# Designing a minibinder against 3-methyl-2-oxobutanoate hydroxymethyltransferase

The binder covered a largely hydrophobic surface of 3-methyl-2-oxobutanoate hydroxymethyltransferase, formed by a strand, a helix and adjoining loops that carry charged residues. All structures and outcomes described here were computed, and none rests on a measurement.

Target sequence: MSQHKEIKRITTNTLQKMKDDGEKIAMLTAYDYSMATVLDDAGLDVLLVGDSASNVMAGHETTLPITLDQMIYHAQSVVRAAKRSLVLVDLPFGTYQGNSREALNSAIRIMKESGAHGLKLEGGAEIMESVNRILCAGIPVMGHLGLTPQSI

Starting binder, 77 residues: SPRRVRVRVTFVDEDGEEDVVDYVVDEDDARLRFDEDGNLVSAIFEAEHNGERYLVATVYDDEGRKRISITVYQRLQ

The predicted pose of the binder on its target:
Amino acid sequence: MSQHKEIKRITTNTLQKMKDDGEKIAMLTAYDYSMATVLDDAGLDVLLVGDSASNVMAGHETTLPITLDQMIYHAQSVVRAAKRSLVLVDLPFGTYQGNSREALNSAIRIMKESGAHGLKLEGGAEIMESVNRILCAGIPVMGHLGLTPQSI
Amino acid sequence: SPRRVRVRVTFVDEDGEEDVVDYVVDEDDARLRFDEDGNLVSAIFEAEHNGERYLVATVYDDEGRKRISITVYQRLQ
């Protein structure tokens, strides 16, 4: 390496300190290795592997068709690229809406297979049982441990 | 004094219509990165377009004699 540089990775503790200090957290979506590399180099704090990959990568009209396997594929690519950025992954539709044990199992699978740093779920009070089970497993969830990024 | 840069963003609506906007971005209002020669390499900033707020990331690269850019933006809530 012709350049010597120290890279301090963004952690959930980093994000909490930024929030406590009133510093804005920059988050954008990423779905593949090449784009994630560009965004990580640009200095994004968080890269979100969004279920919108169903639209923007697979060409479906909605986010509903994307599977857990497909999300993990995208998450693996983004995690490989992110040298500094914290990587969050959307749980895809159908994995968390009806059964909190299934939601937990899906969450654990994403974390183990992709190496992502946390998750994002869509919903309000109706999904809180699933969110609580995921949090109890030690998996960070966006918006539920004081992490509320300004974007998306 | 703070540097100012011009960043061109192409917004595309749901019908595929493009709207190109030039932003003047102040160093104090953005995350700007420059190379050793002082050329802008990347910019992360908030932009307003048609009453909506966006987070924009633009990354520049030189390919021989021409400069290319990649822009990603997302609406803020």
């Amino acid at each position: 390496m012709s350049q010597h540089k120290e890279i301090k990775r963004i952690t959930t503790n980093t994000l909490q300190k930024m929030k406590d200090d009133g510093e804005k957290i920059a988050m954008l979506t990423a779905y593949d290795y090449s784009m994630a590399t560009v965004l990580d180099d640009a200095g994004l704090d968080v890269l979100l592997v969004g279920d919108s990959a169903s639209n923007v990568m697979a060409g479906h009209e909605t986010t509903l068709p994307i599977t857990l396997d497909q999300m993990i594929y995208h998450a693996q690519s983004v995690v490989r690229a992110a040298k500094r950025s914290l990587v969050l992954v959307d749980l895809p539709f159908g994995t968390y809406q009806g059964n909190s044990r299934e939601a937990l199992n899906s969450a654990i699978r994403i974390m183990k297979e992709s190496g992502a740093h946390g998750l994002k779920l869509e919903g309000g009070a109706e999904i809180m049982e699933s969110v609580n089970r995921i949090l109890c497993a030690g998996i960070p969830v966006m918006g539920h441990l004081g992490l509320t990024p300004q974007s998306i | 004094s703070p540097r100012r840069v011009r960043v061109r963003v192409t917004f595309v609506d749901e019908d595929g219509e493009e709207d190109v906007v030039d932003y003047v971005v102040d160093e104090d209002d953005a995350r700007l990165r420059f190379d050793e020669d002082g050329n802008l390499v990347s910019a992360i900033f908030e932009a307003e377009h048609n009453g909506e707020r966006y987070l924009v990331a633009t990354v520049y690269d030189d390919e021989g004699r021409k400069r290319i850019s990649i822009t990603v933006y997302q609406r803020l809530q």

At the start, strands 3 to 6 of the binder supplied most of the interface. Its Ile44, Leu55, Val59, Ile70 and Val72 covered the hydrophobic patch, while its Arg31 and Glu46 formed salt bridges with target Asp45 and Lys24, respectively. Every replacement below was made in the binder.

## Trial 1: R33K and L55M

With R33K and L55M, the design was predicted to bind better than the start, and it became the current lead. On strand 3, Lys33 kept the hydrogen bond that arginine had made to the backbone of target Asp41. On strand 5, Met55 lay against target Ala26 and Leu28, as leucine had. Binder Glu46 also gained packing against target Lys24. Flexible methionine may have fitted the surface more comfortably, but the effects of the two replacements could not be separated.

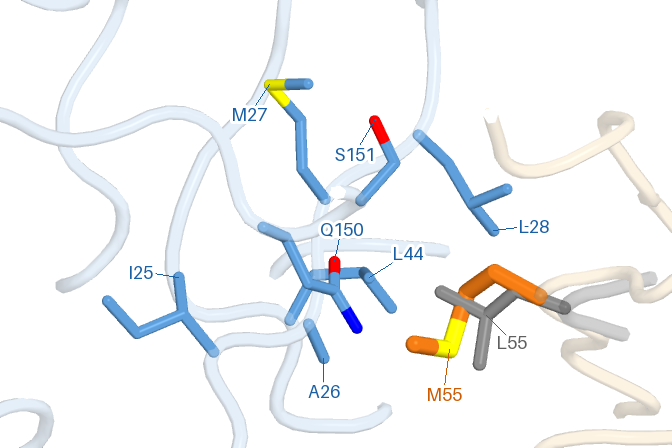
L55M beside target Ala26 and Leu28, with the old side chain in gray, the new one in orange and target residues in blue. These views use one predicted model apiece and draw its polar contacts as dashes; the text goes by what most predictions agree on, which may be fewer bonds.

## Trial 2: E46S and A57T

E46S and A57T were expected to reduce affinity sharply and were dropped. In the current lead, Glu46 on strand 4 paired with target Lys24, and Ala57 on strand 5 only grazed target Leu28, Leu39 and Leu44. The variant could not be placed reliably on the target. Short, neutral serine cannot form the salt bridge, and branched threonine may have crowded the leucines.

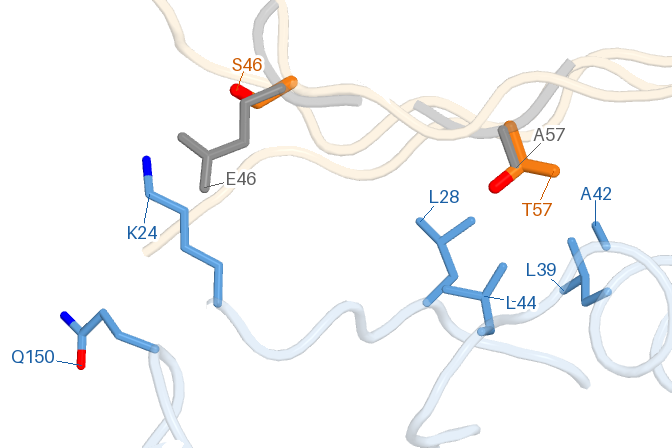
A57T and E46S with target Lys24, Leu28, Leu39 and Leu44.

## Trial 3: V72F

V72F alone was predicted to strengthen binding and was carried forward. Val72 on strand 6 had contacted target Leu28, Met35 and Leu39. Phenylalanine exchanged Leu28 for Val38, so that its partners all lay on the target helix. The broad aromatic ring probably covered this hydrophobic face more fully than valine could.

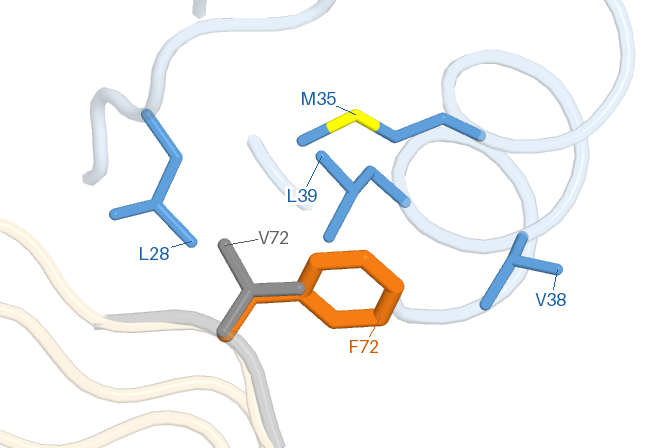
V72F among target Leu28, Met35, Val38 and Leu39.

## Trial 4: I44Y, E46W and L76I

The variant carrying I44Y, E46W and L76I was predicted to bind far worse, so the current lead stood. Ile44 on strand 4 had rested on target Ala42, Gly43 and Leu44, and Glu46 had paired with target Lys24. Binder loop residue Leu76 had no stable contact at this stage. No dependable binding mode emerged, perhaps because two bulky aromatics crowded strand 4 while the salt bridge was removed.

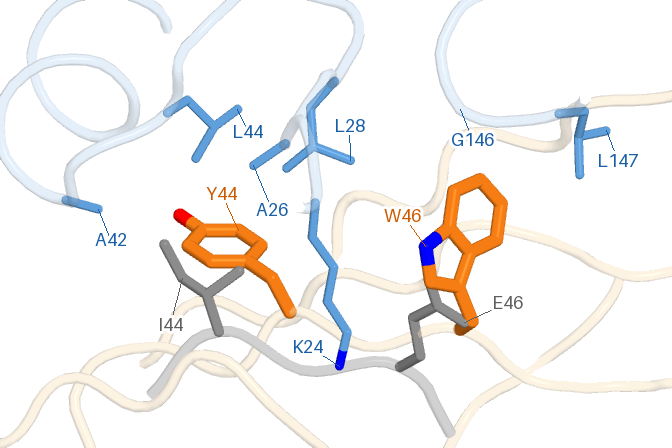
I44Y and E46W near target Lys24, Ala42 and Leu44.

## Trial 5: V20P and Q74D

Together, V20P and Q74D were expected to enhance affinity, and both entered the current lead. Gln74 on strand 6 had hydrogen-bonded to the backbone of target Thr29. Asp74 kept that bond, added one to the threonine side chain and nestled against target Leu28 and Thr29. A short carboxylate is a good acceptor for a hydroxyl group, which offers a plausible explanation. Position 20 on strand 2 made no lasting contact before or after, although an indirect contribution from proline could not be excluded.

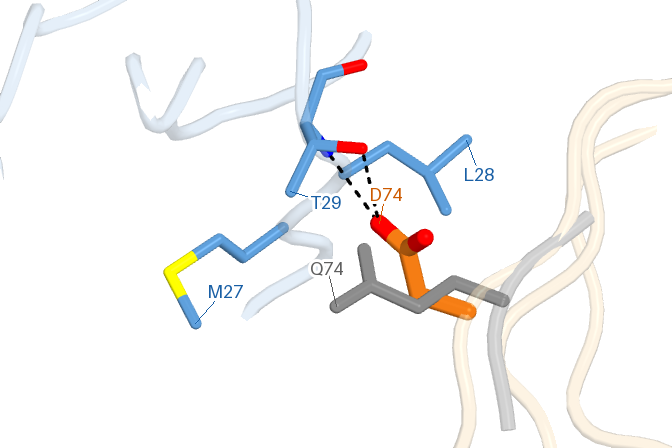
Q74D alongside target Met27, Leu28 and Thr29.

## Trial 6: R67L

R67L was predicted to weaken binding greatly and was not kept. Neither arginine nor leucine at this strand 6 position held a steady contact, yet the binder shifted on the target. Its Phe72 lost target Met35, Val38 and Leu39, while its Ile68 moved onto Met35 and Val38 and its Ile70 onto target Leu28. The new packing apparently did not make up for the displaced ring. The contacts did not reveal why the shift occurred.

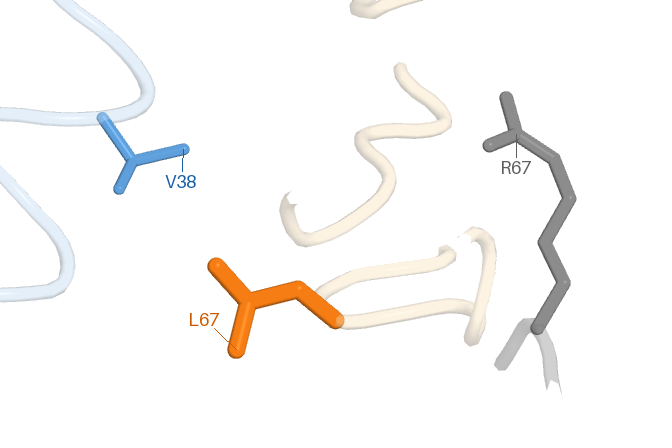
R67L and target Val38, with the old binder laid onto the new pose.

## Trial 7: D28R and R75L

D28R with R75L gave a design predicted to bind much worse, and both were discarded. Neither Asp28, in a binder loop, nor Arg75, on strand 6, had consistently touched the target, and the variant's placement was uncertain. The contacts left this result unexplained.

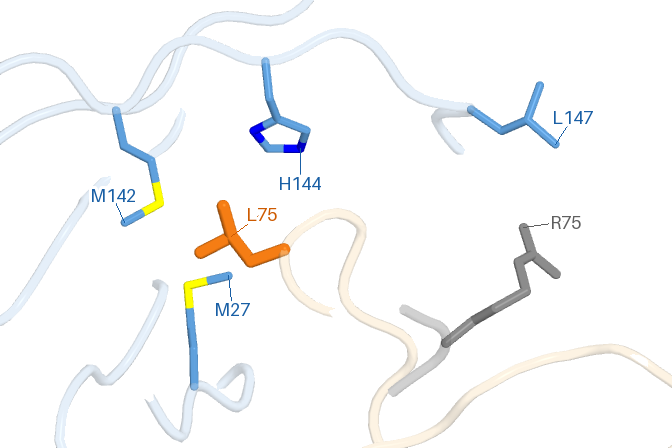
R75L near target Met27, Met142, His144 and Leu147, with the variant laid onto the earlier design's pose.

## Trial 8: I44M, D74E and Q77M

Combining I44M, D74E and Q77M was expected to reduce affinity severely, leaving the current lead unchanged. Ile44 had covered target Ala42, Gly43 and Leu44, Asp74 had bonded to target Thr29, and the binder's terminal Gln77 had no regular partner. The variant found no convincing position. Longer side chains at 44 and 74 may have spoiled the close fit, though neither was tested alone.

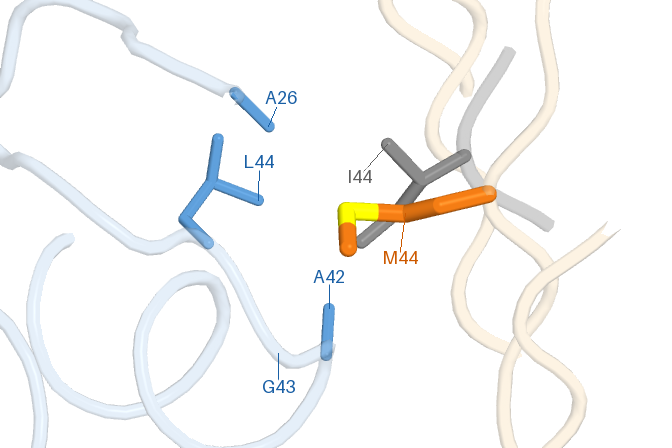
I44M beside target Ala26, Ala42, Gly43 and Leu44.

## Trial 9: R31Y and V59K

R31Y and V59K were predicted to weaken binding substantially and were set aside. Arg31 on strand 3 had paired with target Asp45 and hydrogen-bonded to the backbone of target Lys24 and Gly43. Val59 on strand 5 had leaned on target Val38. The new contacts could not be established, but tyrosine cannot reproduce arginine's charged network, and lysine probably brought a charge onto a hydrophobic surface.

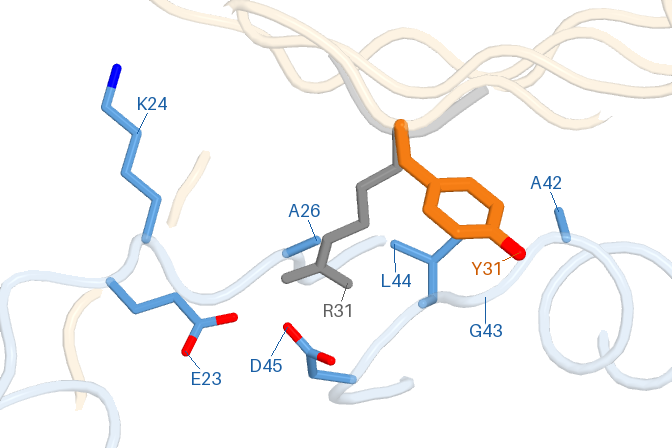
R31Y near target Lys24, Gly43 and Asp45, with the variant superimposed on the earlier design's pose.

## Trial 10: R3E, E27P and M55F

After R3E, E27P and M55F, the design was predicted to bind far worse, and the current lead was retained. Of the three binder residues, only Met55 had a steady foothold, on target Ala26 and Leu28. The variant had no trustworthy orientation. A rigid ring may not have fitted where leucine and methionine had, or the two loop replacements may have disturbed the binder's fold.

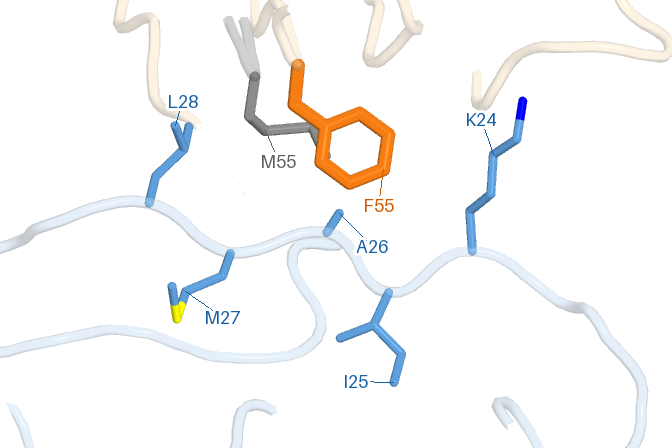
M55F beside the target segment from Lys24 to Leu28.

## Trial 11: R31D, E46D and R75W

R31D, E46D and R75W were expected to reduce affinity greatly, and none was adopted. The complex could not be modelled with confidence. Aspartate at 31 would have faced target Asp45 with a like charge in place of a salt bridge, while aspartate at 46 may have been too short to reach target Lys24. Binder Arg75 had no stable contact to lose.

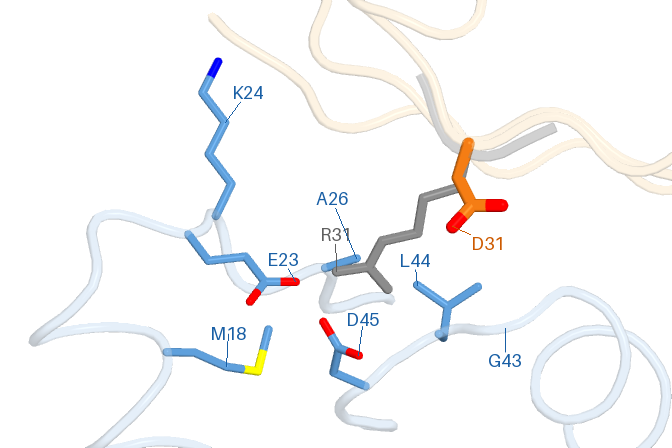
R31D near target Lys24, Gly43 and Asp45, with the variant overlaid on the earlier design's pose.

## Trial 12: F72I and Q77F

The pair F72I and Q77F was predicted to weaken binding and was not carried forward. Ile72 touched target Leu28, Met35 and Leu39, giving up Val38 and returning to the pattern seen with valine. Binder position 77 still had no steady partner. This agreed with a preference for a ring at 72, although Q77F may have contributed.

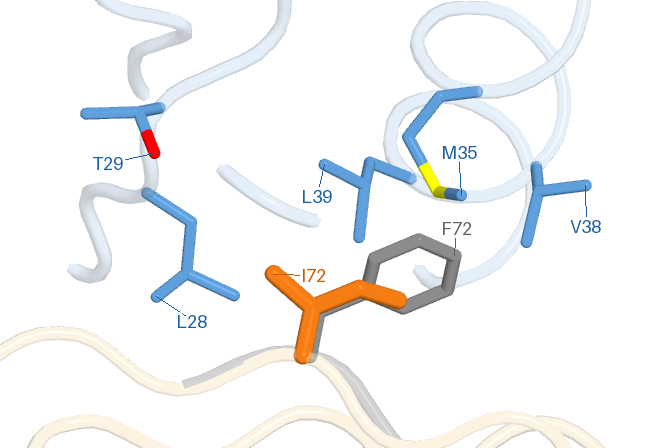
F72I among target Leu28, Met35, Val38 and Leu39.

## Trial 13: E46W

With E46W alone, the design was predicted to bind much worse, so glutamate stayed. Tryptophan still lay against target Lys24 but could not form the salt bridge. The binder also moved, and its Phe72 lost target Met35, Val38 and Leu39. The charge pair may therefore have helped align the wider interface, though tryptophan's bulk could also have forced the move.

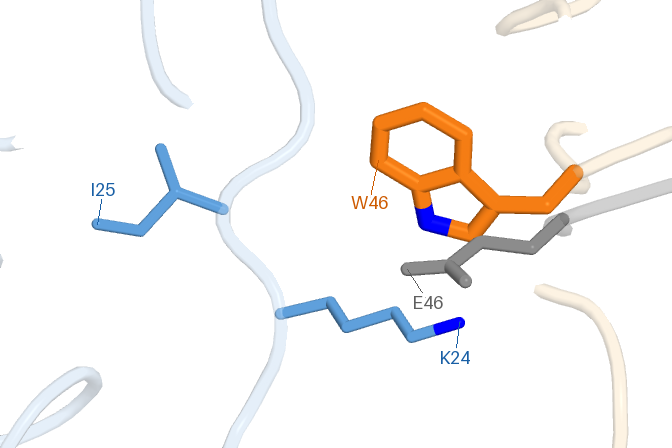
E46W next to target Lys24 and Ile25.

## Trial 14: S42Y and V59P

S42Y plus V59P was expected to reduce affinity steeply, and the current lead remained. Ser42 on strand 4 had sat against target Ala42, and Val59 against target Val38. Where the variant would sit was unclear. Tyrosine may have been too large for serine's space, and proline, which lacks a backbone amide hydrogen, may have disrupted strand 5.

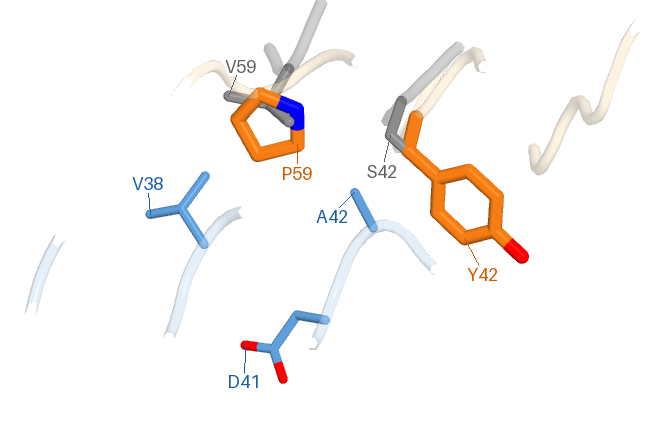
S42Y and V59P near target Val38, Asp41 and Ala42, with the variant laid onto the earlier design's pose.

## Trial 15: E52D, K66E and I70R

E52D, K66E and I70R were predicted to strengthen binding, and all three joined the current lead. Positions 52 on strand 5 and 66 on strand 6 had no persistent contact in either design. Ile70 had by then lost its initial contact with target Met35, and Arg70 only brushed target Val38. So little change at the interface did not explain the gain.

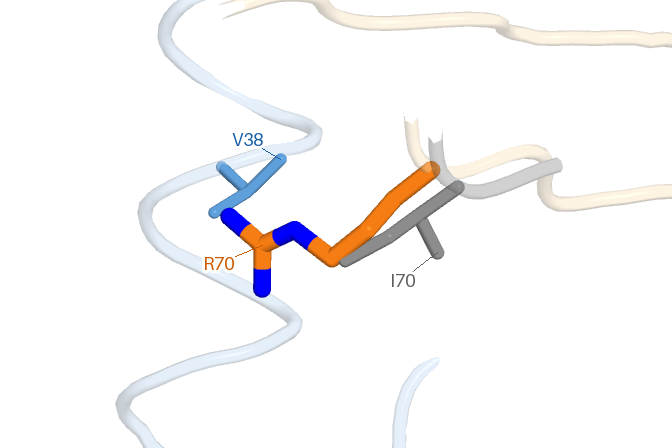
I70R beside target Val38.

## Trial 16: I44L and L76F

The design with I44L and L76F was predicted to bind far worse and was dropped. Binder Leu44 kept contact with target Leu44 but lost Ala42 and Gly43. Binder Phe76 gained a contact with target Ile25, and the binding position shifted. Isoleucine's branching may have suited its site better, or the new ring may have drawn the binder out of place.

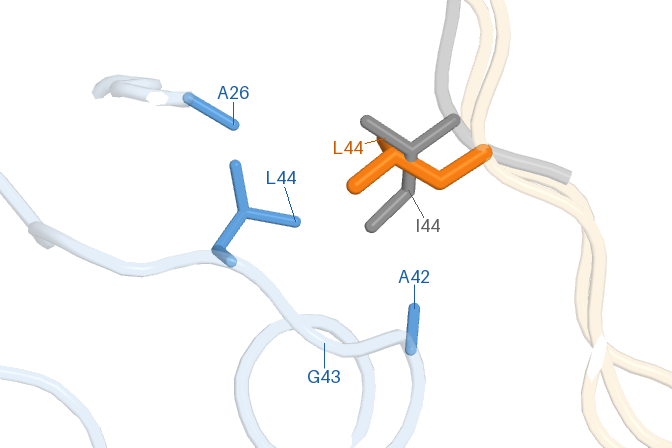
I44L with target Ala26, Ala42, Gly43 and Leu44.

## The final design

The best design came from trial 15 and carried V20P, R33K, E52D, L55M, K66E, I70R, V72F and Q74D. It was predicted to bind far better than the start, and its interface was modelled with confidence.

Final binder: SPRRVRVRVTFVDEDGEEDPVDYVVDEDDARLKFDEDGNLVSAIFEAEHNGDRYMVATVYDDEGRERISRTFYDRLQ

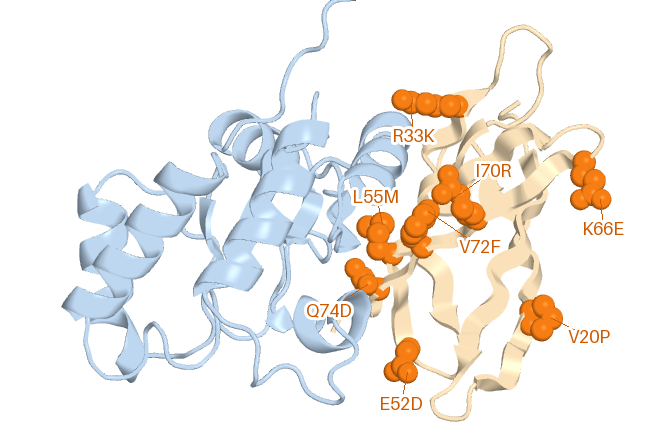
The whole final complex, with the target in pale blue, the binder in pale orange and side chains that differ from the start as orange spheres.

## What this target wants from a binder

The predictions favored a closely fitted hydrophobic center. An aromatic ring at binder position 72 suited target Met35, Val38 and Leu39. Aliphatic binder side chains completed the patch: Ile44 over target Ala42 to Leu44, Met55 over target Ala26 and Leu28, and Val59 over target Val38, with small Ser42 against target Ala42.

Around this center, the favored design held polar anchors: Arg31 for target Asp45 and nearby backbone, Glu46 for target Lys24, Lys33 for the backbone of target Asp41, and Asp74 for target Thr29.

The clearest replacements to avoid were E46W and R67L, each strongly disfavored alone, even though binder Arg67 had no steady target contact. The predictions also disfavored designs that replaced binder Arg31 or Ile44, put rings at 42 or 55, or put lysine or proline at 59, although those changes were only tried in combination with others.